Shaping a minibinder for a cyclic nucleotide-binding protein

A phenylalanine, with its broad aromatic ring, sits in a helical stretch toward the C-terminal end of the target, among other hydrophobic residues and arginines. The target is a cyclic nucleotide-binding domain-containing protein from Gammaproteobacteria, possibly represented here by a single domain. All structures here are computed models, so every effect on binding is a prediction and none is a measurement.

Target sequence: MTTENFNISAILQKLPVFAGLSANEYAHIQKICQPARVADGETLFVEGDSSPCMYVLLSGDIQLRTHTHGPIHTLTPGELFGEIGLISQQNRTATAIARAASVLLQIDGDVFQDLLAREPRISFYIMRNITLNLANHIARMNKGDILDFIPTGNH

Starting binder: QKRSEEDEEEERARRALRAVEEIFRAFVRKFRKRRRRRRRRRDDDDDDEDDDDDETELLLILLIQLYRGFHRAYRNYQREVRRR

Here is the predicted structure of the unmutated complex.
Amino acid sequence: MTTENFNISAILQKLPVFAGLSANEYAHIQKICQPARVADGETLFVEGDSSPCMYVLLSGDIQLRTHTHGPIHTLTPGELFGEIGLISQQNRTATAIARAASVLLQIDGDVFQDLLAREPRISFYIMRNITLNLANHIARMNKGDILDFIPTGNH
Amino acid sequence: QKRSEEDEEEERARRALRAVEEIFRAFVRKFRKRRRRRRRRRDDDDDDEDDDDDETELLLILLIQLYRGFHRAYRNYQREVRRR
């Protein structure tokens, strides 16, 4: 097995949620990411469940839905999701369903908080990126709010 | 005047902080205006669509909590840079 097939750090460098980190800092992120897979049609989490972790979509298609509004957002590769309930200490605010076989990174909430406490530069940039992601998420929920100033998607 | 590499990074981080602060303040201002306009129209008729208001308030509270965490992260980072 060559290292070319499993260079997680290189993958992380392309994800907007981790923008601004150094090469060594990506290694710290790699240590807390767990690969996860979800089959086509499978539900990853349900609105109202506990929120112990967050995810980044690497490939596939995840749709967020609520009971009240139905589909509210379809994620694209590179997007962070599941962070709202984790950060706010609330249950899941939406149901996440795979519309195709999907590959994810899973990040445990407690492990994440420990990393941020130990690594101030990592904490600064990731908190910046998560804050901007939430602001854009809220803007999308309000349909056409002009808070879409900063890209949350892939470049 | 020449500055060390450390000073240049600190300035870059401060610029990033200010950019996020501007976006955050615009967001809060927009939501507060929306809430005040709704309250003015409802003073005659009070009982109503608190669900939308409550959801918006919850999201605003969450964003404020994140912003405070971001500020703490900045201060901790700035402290570490100065210790080097």
């Amino acid at each position: 097995m060559t290292t070319e097939n499993f260079n997680i750090s290189a993958i992380l460098q392309k994800l907007p949620v981790f923008a601004g980190l150094s090469a060594n800092e990506y290694a710290h992120i790699q240590k807390i990411c767990q690969p996860a897979r979800v089959a086509d049609g499978e539900t990853l989490f349900v609105e109202g469940d506990s929120s112990p972790c967050m995810y980044v979509l690497l490939s596939g298609d995840i749709q967020l839905r609520t009971h009240t509004h139905g589909p509210i957002h379809t994620l694209t590769p590179g997007e962070l999701f599941g962070e709202i309930g984790l950060i706010s200490q609330q249950n899941r605010t939406a149901t996440a369903i795979a519309r195709a076989a999907s590959v994810l990174l899973q990040i445990d909430g407690d492990v994440f908080q420990d990393l941020l406490a130990r690594e101030p530069r990592i904490s600064f940039y990731i908190m910046r990126n998560i804050t901007l992601n939430l602001a854009n998420h809220i803007a999308r929920m309000n349909k056409g709010d002009i808070l879409d100033f900063i890209p949350t998607g892939n470049h | 005047q020449k500055r060390s590499e450390e000073d240049e990074e600190e300035e870059r981080a401060r610029r990033a902080l200010r950019a996020v602060e501007e976006i955050f303040r615009a967001f809060v201002r927009k939501f507060r205006k929306r809430r005040r306009r709704r309250r003015r129209r409802r003073d005659d008729d009070d009982d109503d669509e608190d669900d939308d208001d409550d959801e918006t308030e919850l999201l605003l509270i969450l964003l404020i909590q994140l912003y405070r965490g971001f500020h703490r992260a900045y201060r901790n980072y700035q402290r570490e840079v100065r210790r080097r």

The binder has 84 residues and two helices, and at the outset it cannot be placed on the target with confidence. Each step makes one substitution in the incumbent, the best design so far, and is compared with it.

1. V20L lengthens a hydrophobic side chain in the binder's first helix, where Val20 has no established contacts. Is this harmful or helpful to the modelled complex? Harmful. The leucine variant also lacks a reliable placement, so no contact explains the decline. The starting design remains the incumbent.

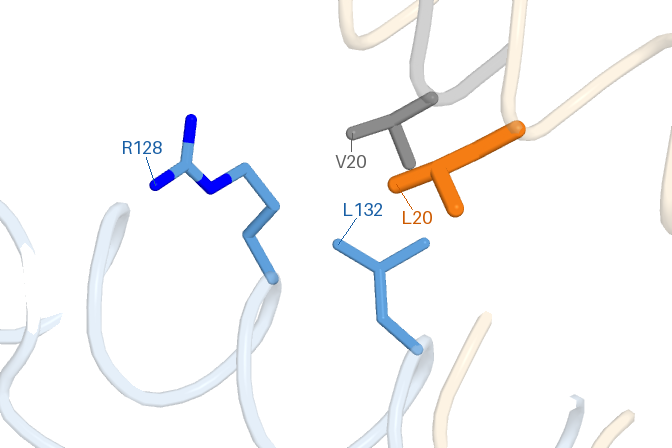
V20L, with the old side chain in gray, the new one in orange, and target residues Arg128 and Leu132 in blue. Throughout, dashed lines are the polar contacts of just the one model drawn; the discussion ignores those that don't recur across predictions.

2. G69F puts an aromatic ring on the second helix in place of Gly69, which has no known partner. How does predicted affinity change? It falls. The binder's position stays uncertain, and the cause is unclear. Added hydrophobic surface is evidently not enough in itself, and Gly69 stays.

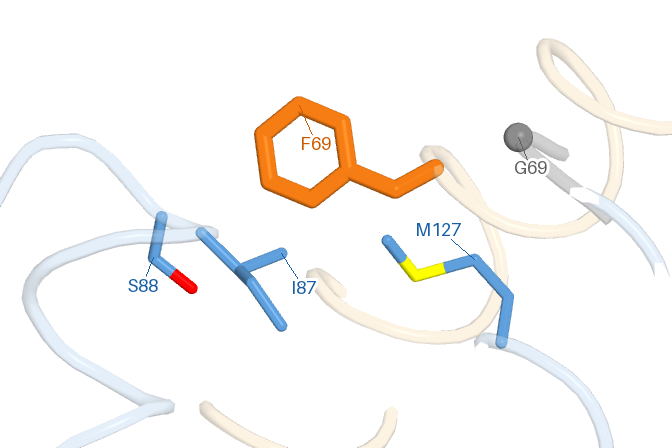
G69F beside target residues Ile87, Ser88 and Met127.

3. Y74N trades a large aromatic residue in the second helix for a small polar one; Tyr74 has no contacts that can yet be trusted. What is the predicted consequence for target engagement? Probably weaker engagement. No dependable complex emerges. Asparagine offers less surface and suits a helix less well, either of which could matter. Tyr74 is kept.

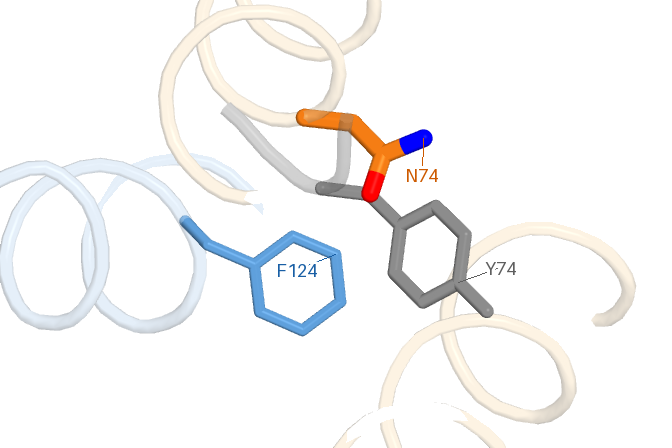
Y74N beside target Phe124.

4. Leu66, in the binder's second helix, is likewise without a defined partner. What happens to predicted binding with L66F? Very little; it is roughly unchanged. The model does now place Phe66 against the target's Ile84, Ile87, Ile130, Thr131 and Leu134, with a backbone hydrogen bond to Thr131. This largely nonpolar patch seems able to take a ring, but with no overall gain the substitution is not carried forward.

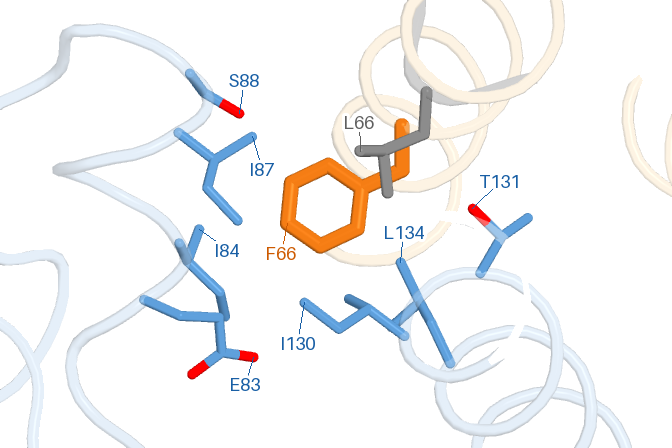
L66F among target residues including Ile84, Ile87, Ile130, Thr131 and Leu134.

5. A73G removes the methyl group of Ala73, a second-helix residue whose contacts are unresolved. Would that be a step backward? Yes, predicted binding worsens. The complex remains ill defined. Glycine may loosen the helix or give up a small packing surface, though neither is demonstrated. Ala73 stays.

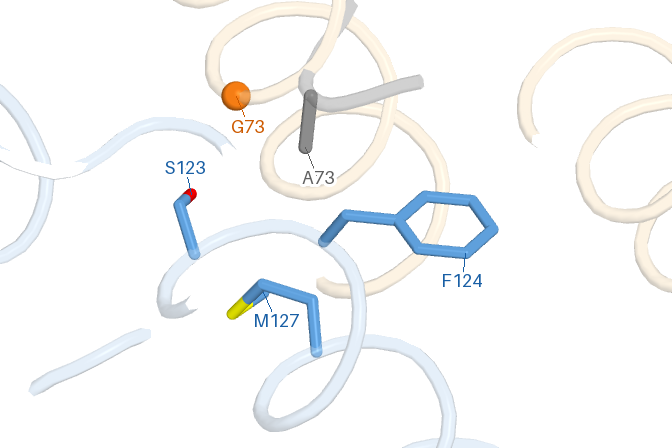
A73G beside target residues Ser123, Phe124 and Met127.

6. L63V shortens Leu63, another second-helix residue with no assigned contacts. Does it raise predicted binding? It doesn't; it lowers it. There is still no trustworthy arrangement to inspect. Valine has less reach and branches close to the backbone, so it may fit less well here. The starting design is still the incumbent.

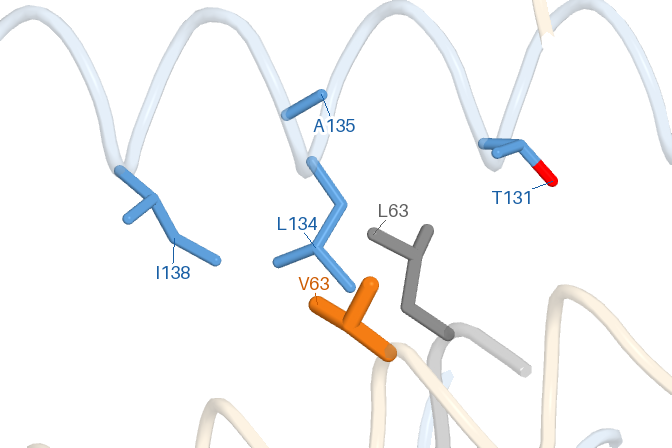
L63V beside target residues Thr131, Leu134, Ala135 and Ile138.

7. F27T replaces a bulky ring in the first helix with a small side chain bearing a methyl and a hydroxyl. Phe27 has no established contacts. Is the substitution harmful or helpful to the modelled complex? Helpful, by a large margin. The binder now takes a definite position, with Thr27 resting against the target's Ile138. A plausible reading is that the ring kept the helix from settling onto the target, while threonine fits the available space. This design becomes the incumbent.

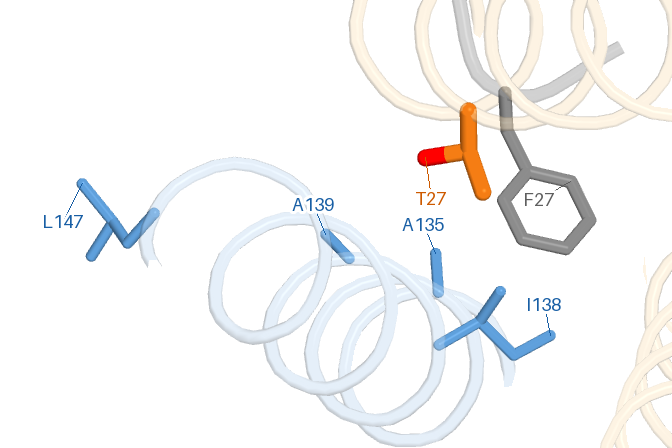
F27T beside target residues Ala135, Ile138, Ala139 and Leu147.

8. Asn76, in the binder's second helix, only grazes the target's Pro120. How does predicted affinity respond to N76W? It falls steeply. With tryptophan here, the binder can no longer be placed reliably. The large indole probably crowds this edge of the interface, which suggests that a light contact need not mean spare room. Asn76 is retained.

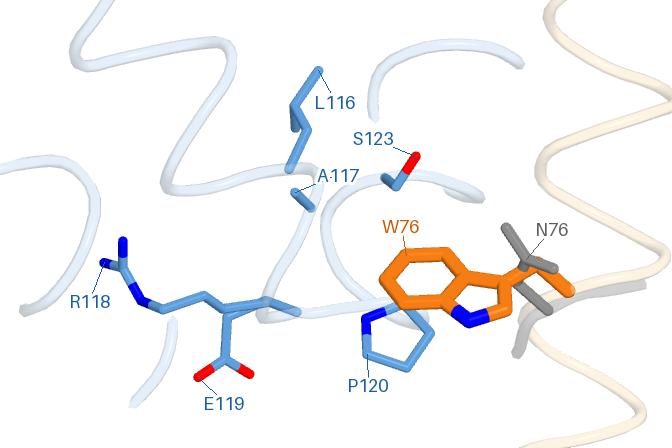
N76W beside target residues including Glu119, Pro120 and Ser123.

9. The binder's Arg12, in the first helix, lies near the target's Arg121, bringing two positive charges together. What does R12K imply for predicted engagement? Probably no change. Lys12 remains close to Arg121, and elsewhere the binder's Leu62 gains contact with the target's Leu134. Since lysine is also positive, any repulsion presumably persists. The incumbent keeps Arg12.

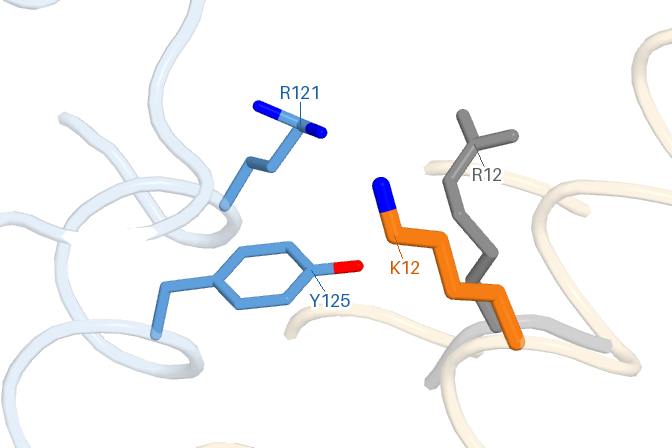
R12K beside target residues Arg121 and Tyr125.

10. Leu59, in the second helix, lies against the target's Ile138 and Met141. What happens to predicted binding with L59V? It gets much weaker. The model loses its well-defined complex. Valine is hydrophobic too, but is probably too short to reach across these two nonpolar side chains. Leu59 stays.

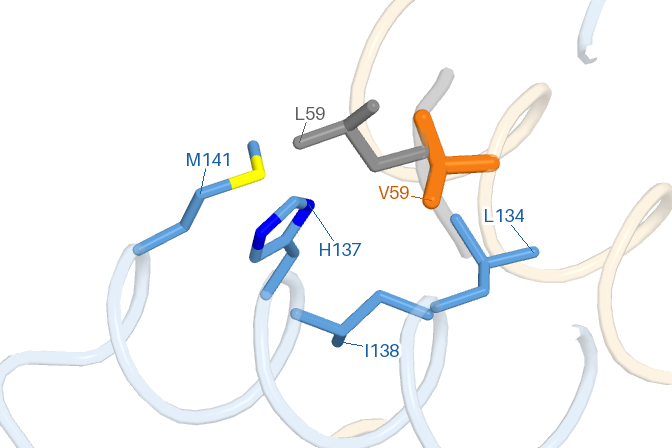
L59V beside target residues Leu134, His137, Ile138 and Met141.

11. L59Y puts a larger, aromatic side chain at the same position, where leucine meets the target's Ile138 and Met141. Would this set the binder back? No, in the prediction it is more like standing still. Tyr59 keeps both partners and also reaches the target's Leu134. Taken with the valine result, this suggests that the position needs a minimum reach and gains little from more. The incumbent is unchanged.

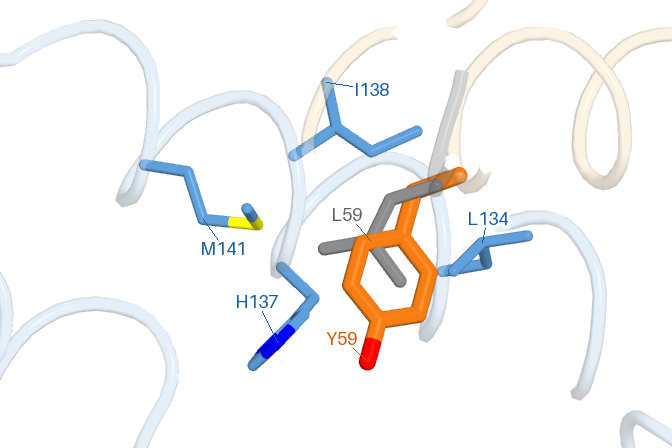
L59Y beside target residues Leu134, His137, Ile138 and Met141.

12. Tyr77, late in the second helix, contacts the target's Pro120, Arg121 and Phe124 and forms a hydrogen bond with Arg121. Does Y77I raise predicted binding? It doesn't; it lowers it sharply. The binder's placement becomes uncertain. Isoleucine has neither a flat ring to lay against these residues nor a hydroxyl for hydrogen bonding, and the comparison cannot separate the two losses. Tyr77 is kept.

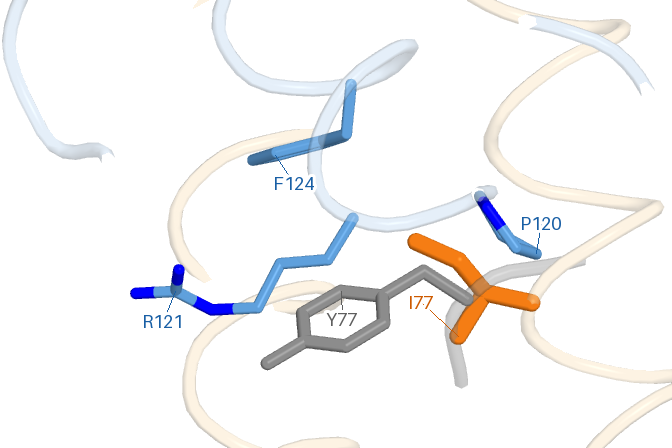
Y77I beside target residues Pro120, Arg121 and Phe124.

13. F70Y adds a hydroxyl to a second-helix ring that sits against the target's Phe124, Met127 and Arg128. Is that harmful or helpful in the model? Helpful. Tyr70 keeps those partners and adds Thr131, and the binder shifts. Its Ile23 now meets the target's Ala135, Ile138 and Ala139. In exchange, binder Glu9 loses a salt bridge to Arg121, Ala16 leaves Phe124, and Val20 leaves Arg128. A polar tip may suit the surroundings of Arg128 and Thr131, but the gain could equally come from the repositioned first helix. F70Y joins F27T in the incumbent.

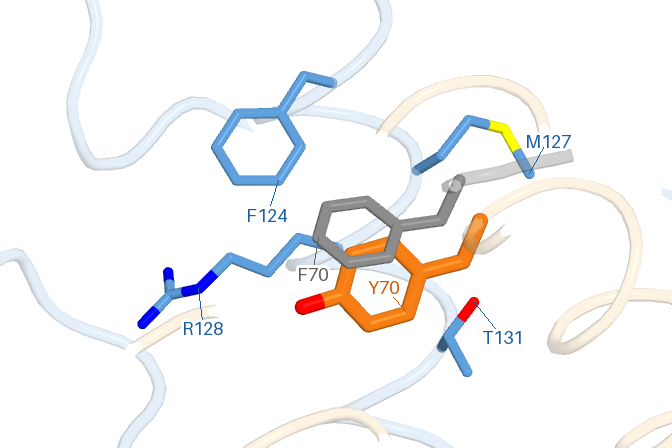
F70Y beside target residues Phe124, Met127, Arg128 and Thr131.

14. Phe31, in the binder's first helix, makes no lasting contact with the target. How does predicted affinity change with F31L? It rises. Leu31 also stays clear of the target, so the contacts do not explain the improvement. An effect on the binder's own packing is one possibility. The substitution is carried forward into the incumbent.

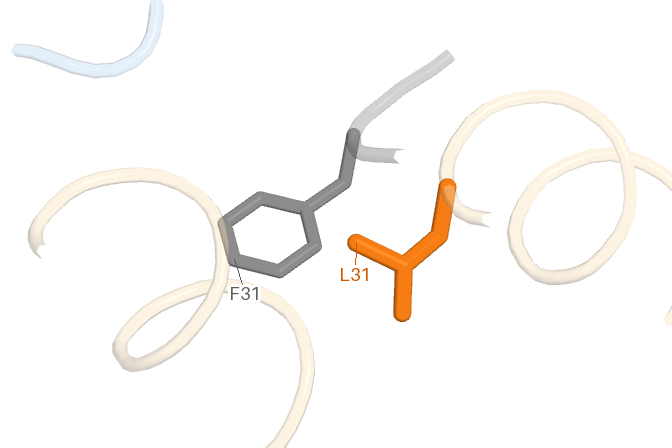
F31L, with no target residue close enough to be drawn.

15. In the incumbent, Gly69 of the second helix just brushes the target's Met127. What is the predicted consequence of G69L for engagement? Probably no change. Leu69 makes only glancing contact with the target's Ile87 and Met127, perhaps too little to matter. Phenylalanine did worse here, though in the starting design; neither result shows a benefit from filling this position. Gly69 remains.

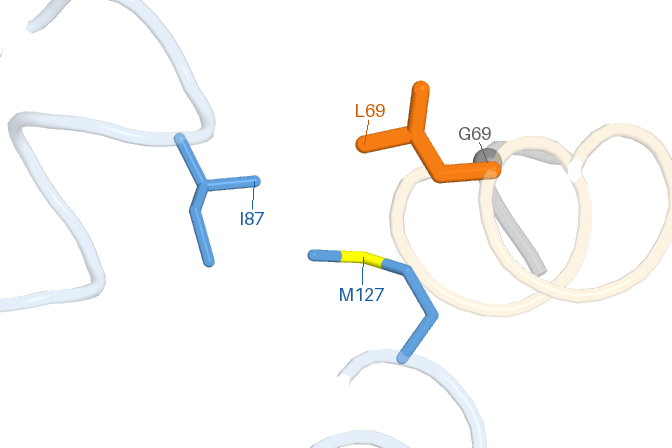
G69L beside target residues Ile87 and Met127.

16. The binder's Leu63 now nestles against the target's Leu134, Ala135 and Ile138. What happens to predicted binding if we go with L63F? It gets far weaker. No convincing complex survives. The rigid ring may be too large for this space, and since the smaller valine also did worse in the starting design, leucine's size and shape appear to be the closest match. Leu63 stays.

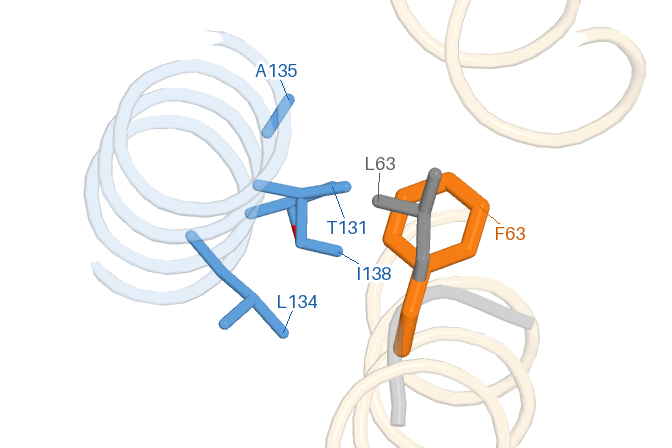
L63F beside target residues Thr131, Leu134, Ala135 and Ile138.

17. N76A trims the second-helix asparagine that skims the target's Pro120. Would it be a step backward? No, predicted binding stays about where it is. Ala76 touches Pro120 just as lightly. The amide therefore seems dispensable, and the contrast with tryptophan points to a limit on size. The incumbent keeps Asn76.

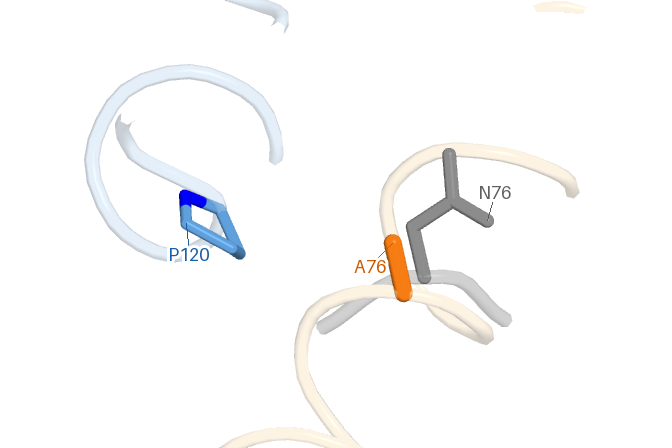
N76A beside target Pro120.

18. Ala73, in the second helix, sits against the target's Ser123 and Met127. Does A73E raise predicted binding? It doesn't; it lowers it greatly. The binder moves, leaving Glu73 with only a faint contact to the target's Pro120. Binder Val20 gains the target's Leu132, and binder Phe24 gains Thr131 and Ala135, but Leu59 comes away from Ile138 and Met141, and Leu63 from Leu134. A long, charged side chain probably cannot fit where the methyl sat. With glycine also unfavorable earlier, alanine looks well suited here and is kept.

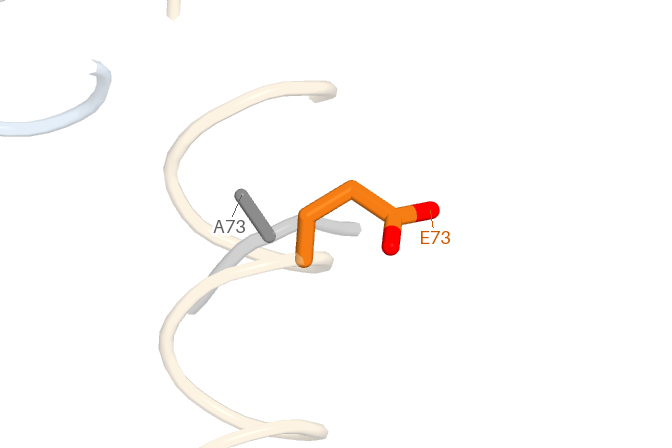
A73E, with the old binder laid onto the new pose and no target residue close enough to be drawn.

The best design overall comes from step 14 and carries F27T, F31L and F70Y. Its predicted binding is far better than that of the start, and its interface is modelled with confidence.

Final binder: QKRSEEDEEEERARRALRAVEEIFRATVRKLRKRRRRRRRRRDDDDDDEDDDDDETELLLILLIQLYRGYHRAYRNYQREVRRR

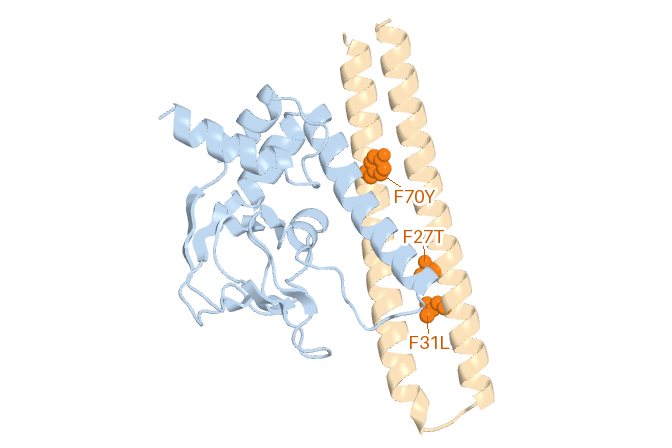
The whole final complex, with the target in pale blue, the binder in pale orange, and side chains that differ from the start as orange spheres.

The predictions favor a binder that lays two helices along the target's largely hydrophobic stretch from Pro120 to Asn142. At one end, the binder's Tyr70, Tyr74 and Tyr77 gather around the target's Phe124. Tyrosine does better than phenylalanine at 70, asparagine at 74 and isoleucine at 77. Between them, binder position 73 favors a compact alanine against the target's Ser123 and Met127.

Farther along, the binder's Leu59, Leu62, Leu63 and Leu66 cover a nonpolar patch centered on the target's Leu134 and Ile138. Position 63 favors leucine, position 59 accepts leucine or tyrosine, and position 66 tolerated phenylalanine in the starting design. From the first helix, Ile23 and a small Thr27 also meet Ile138, and in the final model Thr27 forms a hydrogen bond with the target's Asn142. Leucine is preferred to phenylalanine at binder position 31, without touching the target.

Polar links line the rim, though their value is untested: binder Glu9, Glu55 and Gln65 form hydrogen bonds with target Tyr125, His69 and Gln90, respectively, and binder Lys30 forms a salt bridge with target Asp145. In the binder, the predictions argue against bulky rings at 27, 63 and 76, short branched side chains at 59 and 63, glycine or glutamate at 73, and loss of the tyrosine at 77.